The target was a DUF1858 domain-containing protein from Syntrophotalea, and the sequence used may represent only one of its domains. The binder was an antibody Fv, numbered sequentially along each chain.

Target sequence: MKKHIINGEMKIWDVIQDYPETYGIFRQFGYPDIRKGDTAVTSHFMKLRTAAHAYHIDLDKLLEALNDAIAGHDRGACATRH

Starting Fv: VH: QVQLQESGPGLVAPSQSLSITCTVSGFSLSESTVNWVRQPPGKGLEWLGMITSYGLIAYNSALKSRLSISKDNSKSQVFLKMNSLHTDDTARYYCARLTPDDFDYWGQGTTVTVSS VL: DIVLTQSPASLSASVGETVTITCRASGNIRGLIAWYQQKQGKSPQLLVYYADNLADGVPSRFSGSGSGTQYSLKINSLQPDDFGSYYCQHLISSPFTFGGGTKLEIK

Modelled complex:
Amino acid sequence: MKKHIINGEMKIWDVIQDYPETYGIFRQFGYPDIRKGDTAVTSHFMKLRTAAHAYHIDLDKLLEALNDAIAGHDRGACATRH
Amino acid sequence: QVQLQESGPGLVAPSQSLSITCTVSGFSLSESTVNWVRQPPGKGLEWLGMITSYGLIAYNSALKSRLSISKDNSKSQVFLKMNSLHTDDTARYYCARLTPDDFDYWGQGTTVTVSS
Amino acid sequence: DIVLTQSPASLSASVGETVTITCRASGNIRGLIAWYQQKQGKSPQLLVYYADNLADGVPSRFSGSGSGTQYSLKINSLQPDDFGSYYCQHLISSPFTFGGGTKLEIK
């Protein structure tokens, strides 16, 4: 994969599947628990920028926190070594 | 270009089952959600359900006991099955790619008539 | 389930008039609402997504607005091609219900 940086065009569920450590950051910024209920369905196709706007989350700060959390990662290769 | 096309039986007897196939092109089912929507003659749109890129399925609450949605990513097909048909299930059935933050695409729909 | 109450159910208007269609949600949908136009015999076509974003190719005389539970579609300078049915749909949570529709007829 050529990209390692999480951006606003990525879907919430894709980010969490690729980087499970980011799960708690979404909740810290006020996004609903993506494992529960009917909102979990929406996270499968909602982009980060849309979720940030809808939930009054500062997108730039969210993206900074997400990318900081994965700073030691490099694509899916790191996940397969453990 | 994105296209969706529904294929169904046309005429079905009451109490039987309905099966409709949605064939998609221009996008991958492994990356997109597909919705099913129906419209009875002269009436409004009714959301039936959806299947996500990861295979999560959601249904209309009132119809859940009679609906089944599945897909085959390799064939670019999404399937709708509805059991125990009533004449009230007569409608035009659509598949559609719907998102909250981008444009959507609809098939042309296929008419299903439930009649004795 | 979130219910969308769309009004009016039908509307008659003359070419050149401005009309407004409303959609009230039974819970906060956070702007995650789409508006569709359906001409007789055709598939629905997206007009507005995310409350106020015009879909590509939609004339600028269409506009969406609202927040929370109250949303509107406005059509300025009504044209003959605008008659048909209009629907709102929310995408905040499953089930992704539609409003009951508005039939717009040209006098």

The site was mostly helical. On the target it took in K11, W13, D14 and Q17, a largely hydrophobic stretch from D38 to M46, and the residues from K47 to Y55. All structures and binding changes described here were computed, and none was measured.

## Heavy-chain E31D

Judged against the starting design, heavy-chain E31D conferred no change in predicted binding. This CDR-H1 residue hydrogen-bonded to target K11 through its backbone, and the shorter aspartate did the same. The starting sequence remained the working design.

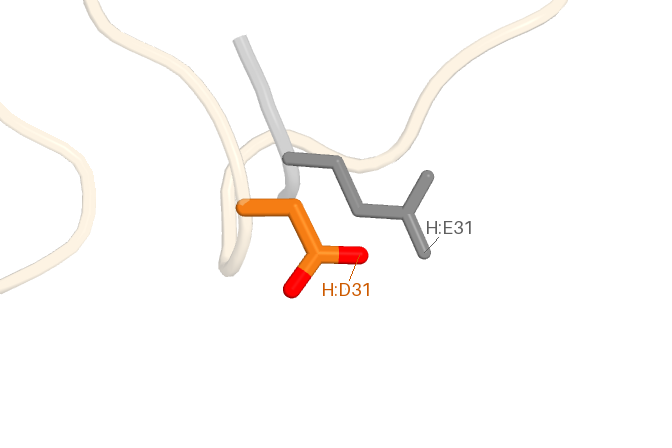
Heavy-chain E31D, with no target residue near enough to draw; close-ups show the old side chain in gray, the new in orange and any target residues in blue. Throughout, dashed lines are the polar contacts of just the one model drawn; the text counts only contacts that most of the models share.

## Light-chain F96T

Light-chain F96T, in CDR-L3, was likely neutral for binding. The phenylalanine had rested against target V41 and F45, whereas threonine only grazed T42. Nearby, light-chain S94 gained a backbone hydrogen bond to target D38 and packing against V41, which may have offset the missing ring. F96 was retained.

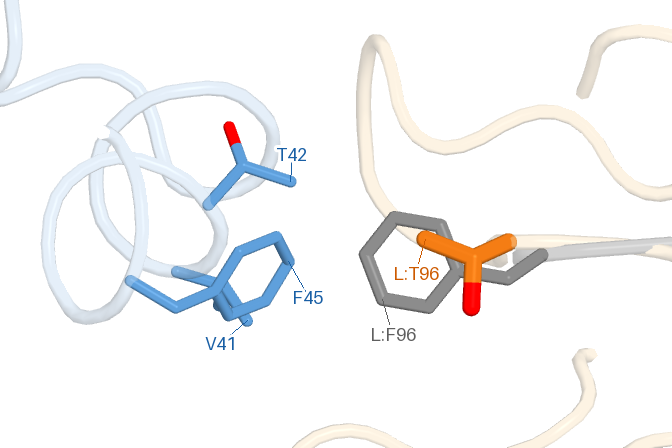
Light-chain F96T with target V41, T42 and F45.

## Heavy-chain E31L

Modelled affinity was maintained following heavy-chain E31L. Leucine removed the charge but preserved the backbone hydrogen bond to target K11. As with aspartate, the main chain appeared to do the work, and E31 stayed.

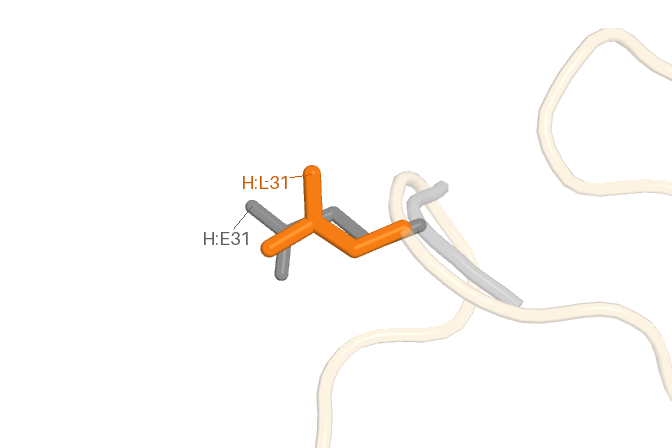
Heavy-chain E31L, with no target residue close enough to be shown.

## Heavy-chain T52S

Predicted affinity stayed about the same for the heavy-chain T52S mutant. Threonine in CDR-H2 had packed against target H44, and serine kept that contact while adding a hydrogen bond to it. However, heavy-chain M50 lost its contact with target F45, perhaps cancelling any benefit. The substitution was not adopted.

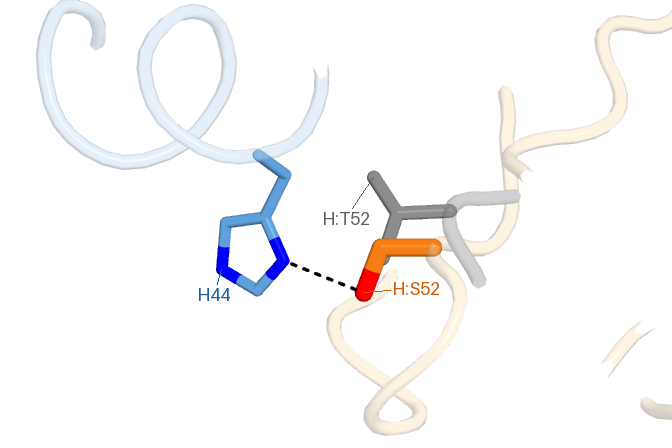
Heavy-chain T52S beside target H44.

## Light-chain Y50F

With light-chain Y50F, the modelled association was favored over that of the working design. The CDR-L2 tyrosine had packed against target H53 and hydrogen-bonded to both H53 and the backbone of A54. Phenylalanine gave up those bonds but lay against T50, H53 and A54. Burying a hydroxyl costs it its bonds to water, so a plain ring may have suited this surface better. Y50F entered the working design.

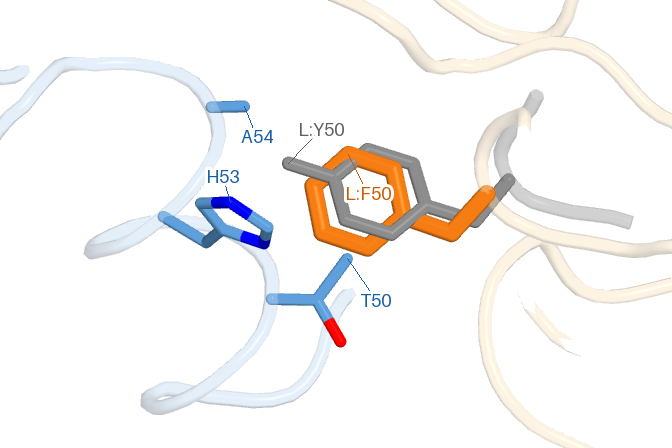
Light-chain Y50F with target T50, H53 and A54.

## Heavy-chain M50W

The computed outcome for heavy-chain M50W was a large loss. The flexible CDR-H2 methionine had fitted against target V41 and F45, but the tryptophan mutant could not be placed on the target with confidence. A rigid indole was probably too bulky for this space, and methionine was kept.

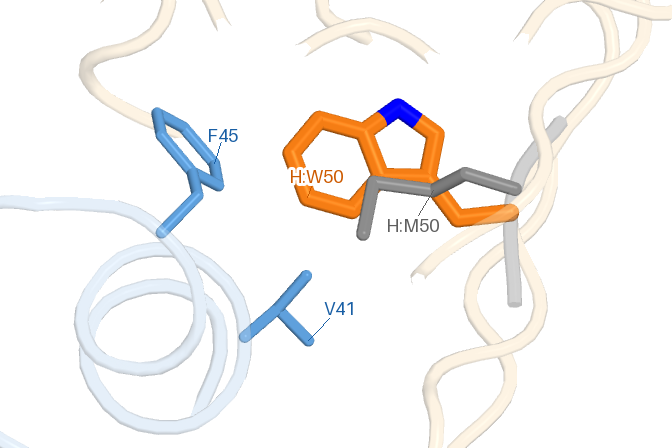
Heavy-chain M50W with target V41 and F45.

## Heavy-chain L56T

Against the working design, heavy-chain L56T made no appreciable difference to predicted binding. Leucine in CDR-H2 had covered target A40, V41 and H44, while the smaller, more polar threonine packed only against H44. The wider hydrophobic contact seemed to add little, and the working design was unchanged.

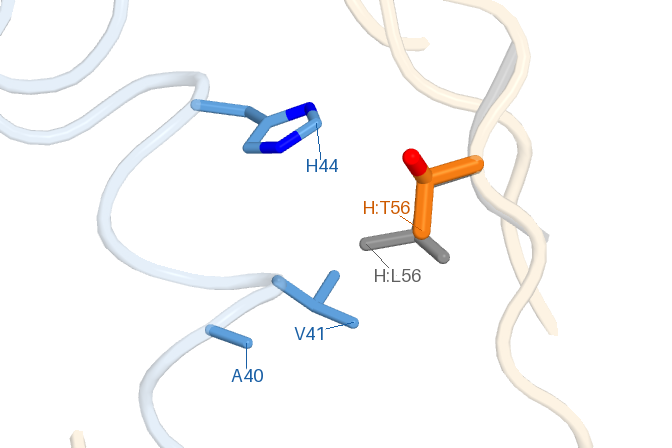
Heavy-chain L56T with target A40, V41 and H44.

## Light-chain L91F

Light-chain L91F was predicted to be beneficial for binding. The CDR-L3 leucine had scarcely reached target T42, whereas phenylalanine packed against F45. This pairing of aromatic rings plausibly filled space that leucine had left open, outweighing the lost contact between heavy-chain M50 and target V41. L91F was carried forward with Y50F.

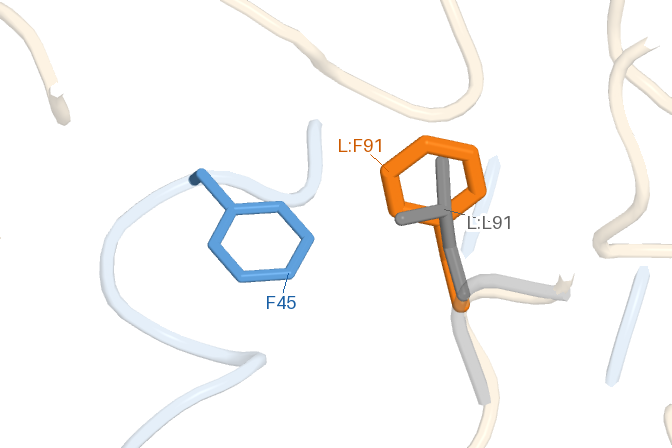
Light-chain L91F beside target F45.

## Heavy-chain S53R

Modelled affinity decreased following heavy-chain S53R. The CDR-H2 serine had made only glancing contact with target H44, and arginine formed a salt bridge with D14. Heavy-chain M50 regained target V41, but heavy-chain E31 lost its bond to K11 and heavy-chain L56 its contact with A40. The salt bridge apparently did not repay these disturbances, and serine stayed.

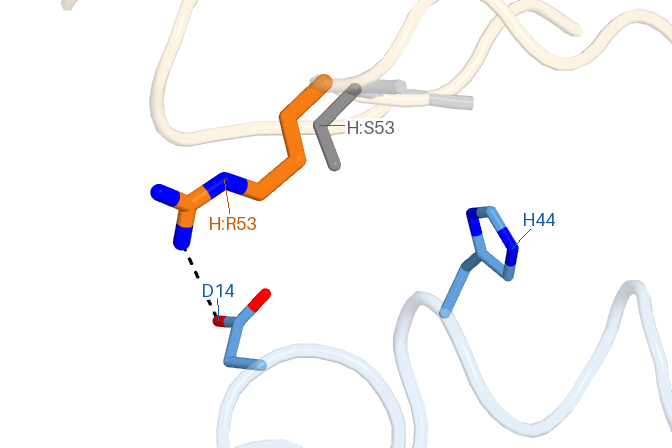
Heavy-chain S53R with target D14 and H44.

## Light-chain P95N

Predicted affinity went down for the light-chain P95N mutant. Neither residue made consistent contact with the target, so the effect was presumably indirect, with proline holding CDR-L3 in shape. Light-chain S94 gained hydrogen bonds to target D38 and packing against V41, but the heavy chain lost contacts from M50 to target F45, L56 to A40 and D101 to the K47 backbone. Proline was retained.

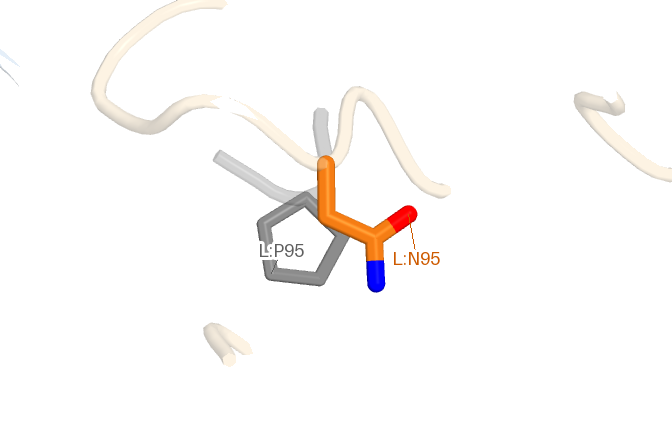
Light-chain P95N, with no target residue within drawing range.

## Heavy-chain P100Y

For the binder carrying heavy-chain P100Y, the computed association was disfavored. Both proline and tyrosine packed against target F45, and the difference lay next door in CDR-H3. Heavy-chain D101 gained salt bridges to target K47 and R49 but lost its hydrogen bonds to the K47 backbone and T50, along with its packing on T50. Proline probably held D101 in the better arrangement, and it was kept.

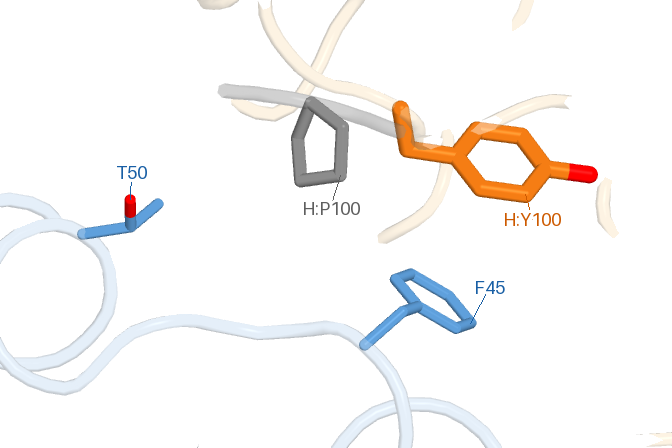
Heavy-chain P100Y with target F45 and T50.

## Heavy-chain Y54F

The predicted outcome for heavy-chain Y54F was a loss. In the working design, this CDR-H2 tyrosine lay against target W13, Q17 and H44 and hydrogen-bonded to D14. Phenylalanine kept only W13. Heavy-chain T52 also lost a hydrogen bond to target H44 and heavy-chain L56 lost A40, although heavy-chain M50 regained V41. A wholly nonpolar side chain seemed ill suited to the polar surroundings of D14, and tyrosine remained.

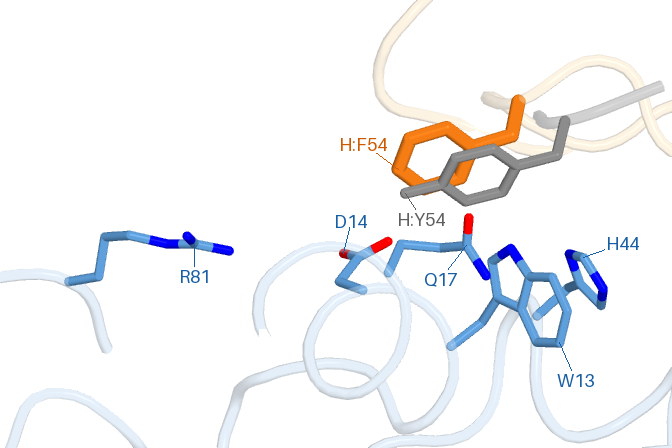
Heavy-chain Y54F with target W13, D14, Q17, H44 and R81.

## Heavy-chain D102A

Relative to the working design, heavy-chain D102A sharply diminished predicted binding. The CDR-H3 aspartate had formed a salt bridge with target K47, which alanine cannot make, and no reliable binding pose emerged for the mutant. This suggested that the charge pair anchored the loop, and D102 was preserved.

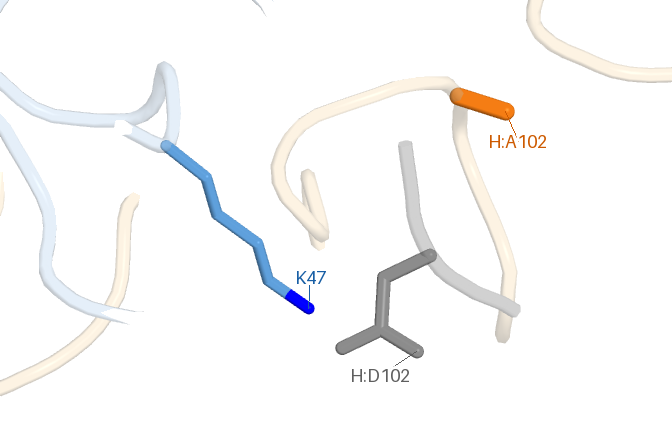
Heavy-chain D102A, laid onto the earlier design's pose, with target K47.

## Heavy-chain T52Y

Heavy-chain T52Y was predicted to be highly detrimental and was discarded. Threonine had packed against and hydrogen-bonded to target H44. Tyrosine reached further, touching V41, H44 and F45 and bonding to the V41 backbone instead. Light-chain S94 gained a bond to target D38, while heavy-chain L56 lost A40. Since serine had been tolerated, the ring probably crowded a position suited to small residues, despite its broader contact.

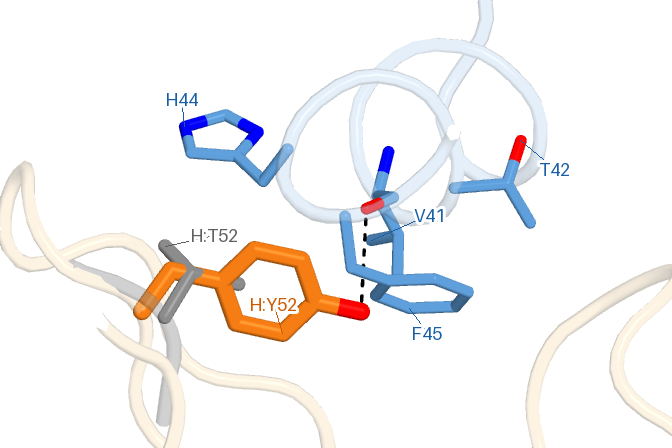
Heavy-chain T52Y with target V41, T42, H44 and F45.

## Heavy-chain Y54K

Modelled affinity was maintained following heavy-chain Y54K. Lysine gave up the tyrosine's packing and hydrogen bond and merely brushed target W13 and D14, while heavy-chain T52 and L56 lost the same contacts as with Y54F. The contacts therefore did not explain why lysine fared better than phenylalanine, though a positive charge near D14 may have compensated. Tyrosine was retained.

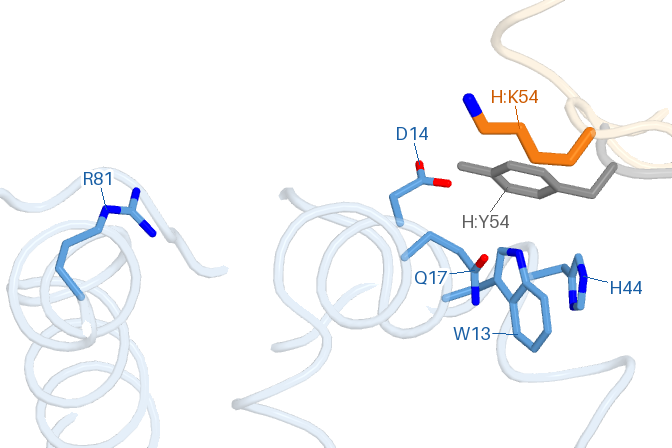
Heavy-chain Y54K with target W13, D14, Q17, H44 and R81.

## Light-chain F91V

Predicted affinity fell steeply for the light-chain F91V mutant. Valine lost the ring's packing against target F45 and, like the original leucine, only skimmed T42. Hydrophobicity alone appeared insufficient without the reach to meet F45, and F91 stayed.

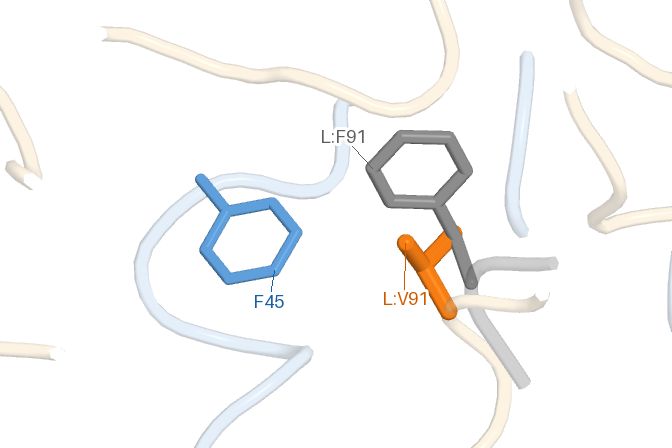
Light-chain F91V beside target F45.

## Heavy-chain L56T with light-chain F91 present

When heavy-chain L56T was made again, the modelled association was favored over that of the working design. Leucine's packing against target A40, V41 and H44 gave way to faint contact with V41 and H44, which did not account for the gain. The substitution had been neutral before light-chain L91F was added, so its effect may have depended on that background. It was adopted.

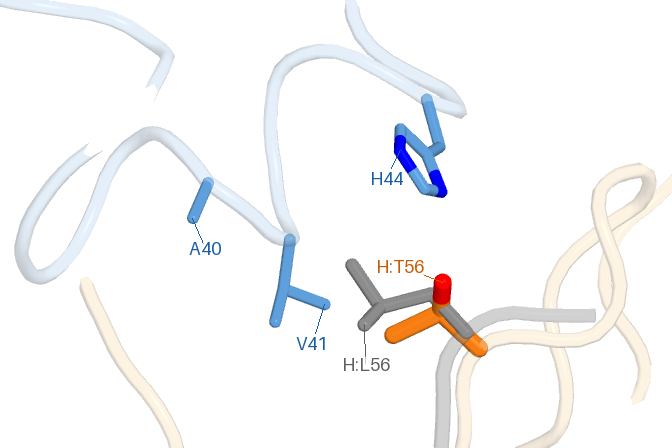
Heavy-chain L56T with target A40, V41 and H44.

## The resulting design and the preferences of the target

The best design combined light-chain Y50F/L91F with heavy-chain L56T. It was predicted to bind far better than the starting Fv, and its interface was modelled with confidence.

Final Fv: VH: QVQLQESGPGLVAPSQSLSITCTVSGFSLSESTVNWVRQPPGKGLEWLGMITSYGTIAYNSALKSRLSISKDNSKSQVFLKMNSLHTDDTARYYCARLTPDDFDYWGQGTTVTVSS VL: DIVLTQSPASLSASVGETVTITCRASGNIRGLIAWYQQKQGKSPQLLVYFADNLADGVPSRFSGSGSGTQYSLKINSLQPDDFGSYYCQHFISSPFTFGGGTKLEIK

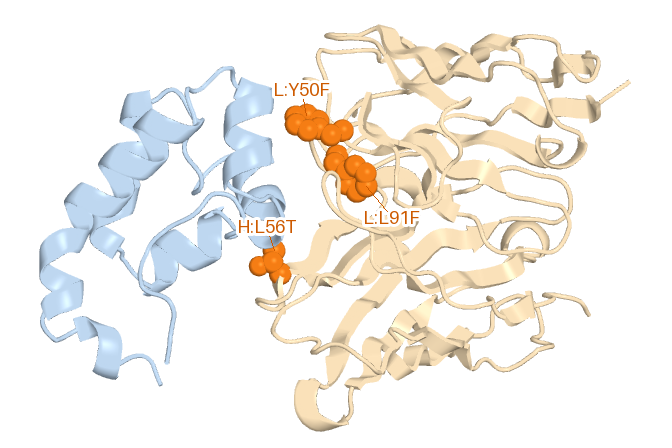
The final complex, with the target in pale blue, the binder in pale orange and the side chains that differ from the start as orange spheres.

The predictions favored a close hydrophobic fit around target F45, supplied by heavy-chain M50 and P100 and light-chain F91 and F96. Of the light-chain pair, position 91 needed its ring, whereas 96 had tolerated threonine in the starting design. Phenylalanine was also preferred to tyrosine at light-chain 50, against target T50, H53 and A54. On the polar side, the predictions favored an acidic residue at heavy-chain 102 for target K47, heavy-chain D101 positioned to bond with the K47 backbone and T50, and a small hydroxyl-bearing residue at heavy-chain 52 beside H44. Heavy-chain 54 suited a polar or positive tip near target D14, heavy-chain 56 did at least as well with threonine as with leucine, and heavy-chain 31 accepted each side chain tried.

The predictions disfavored bulky replacements at heavy-chain 50, 52 and 53, removal of the heavy-chain D102 charge, a nonpolar ring at heavy-chain 54, a small residue at light-chain 91, and replacement of the prolines at heavy-chain 100 and light-chain 95. New salt bridges and broader contacts brought no predicted benefit where they came at the expense of existing hydrogen bonds.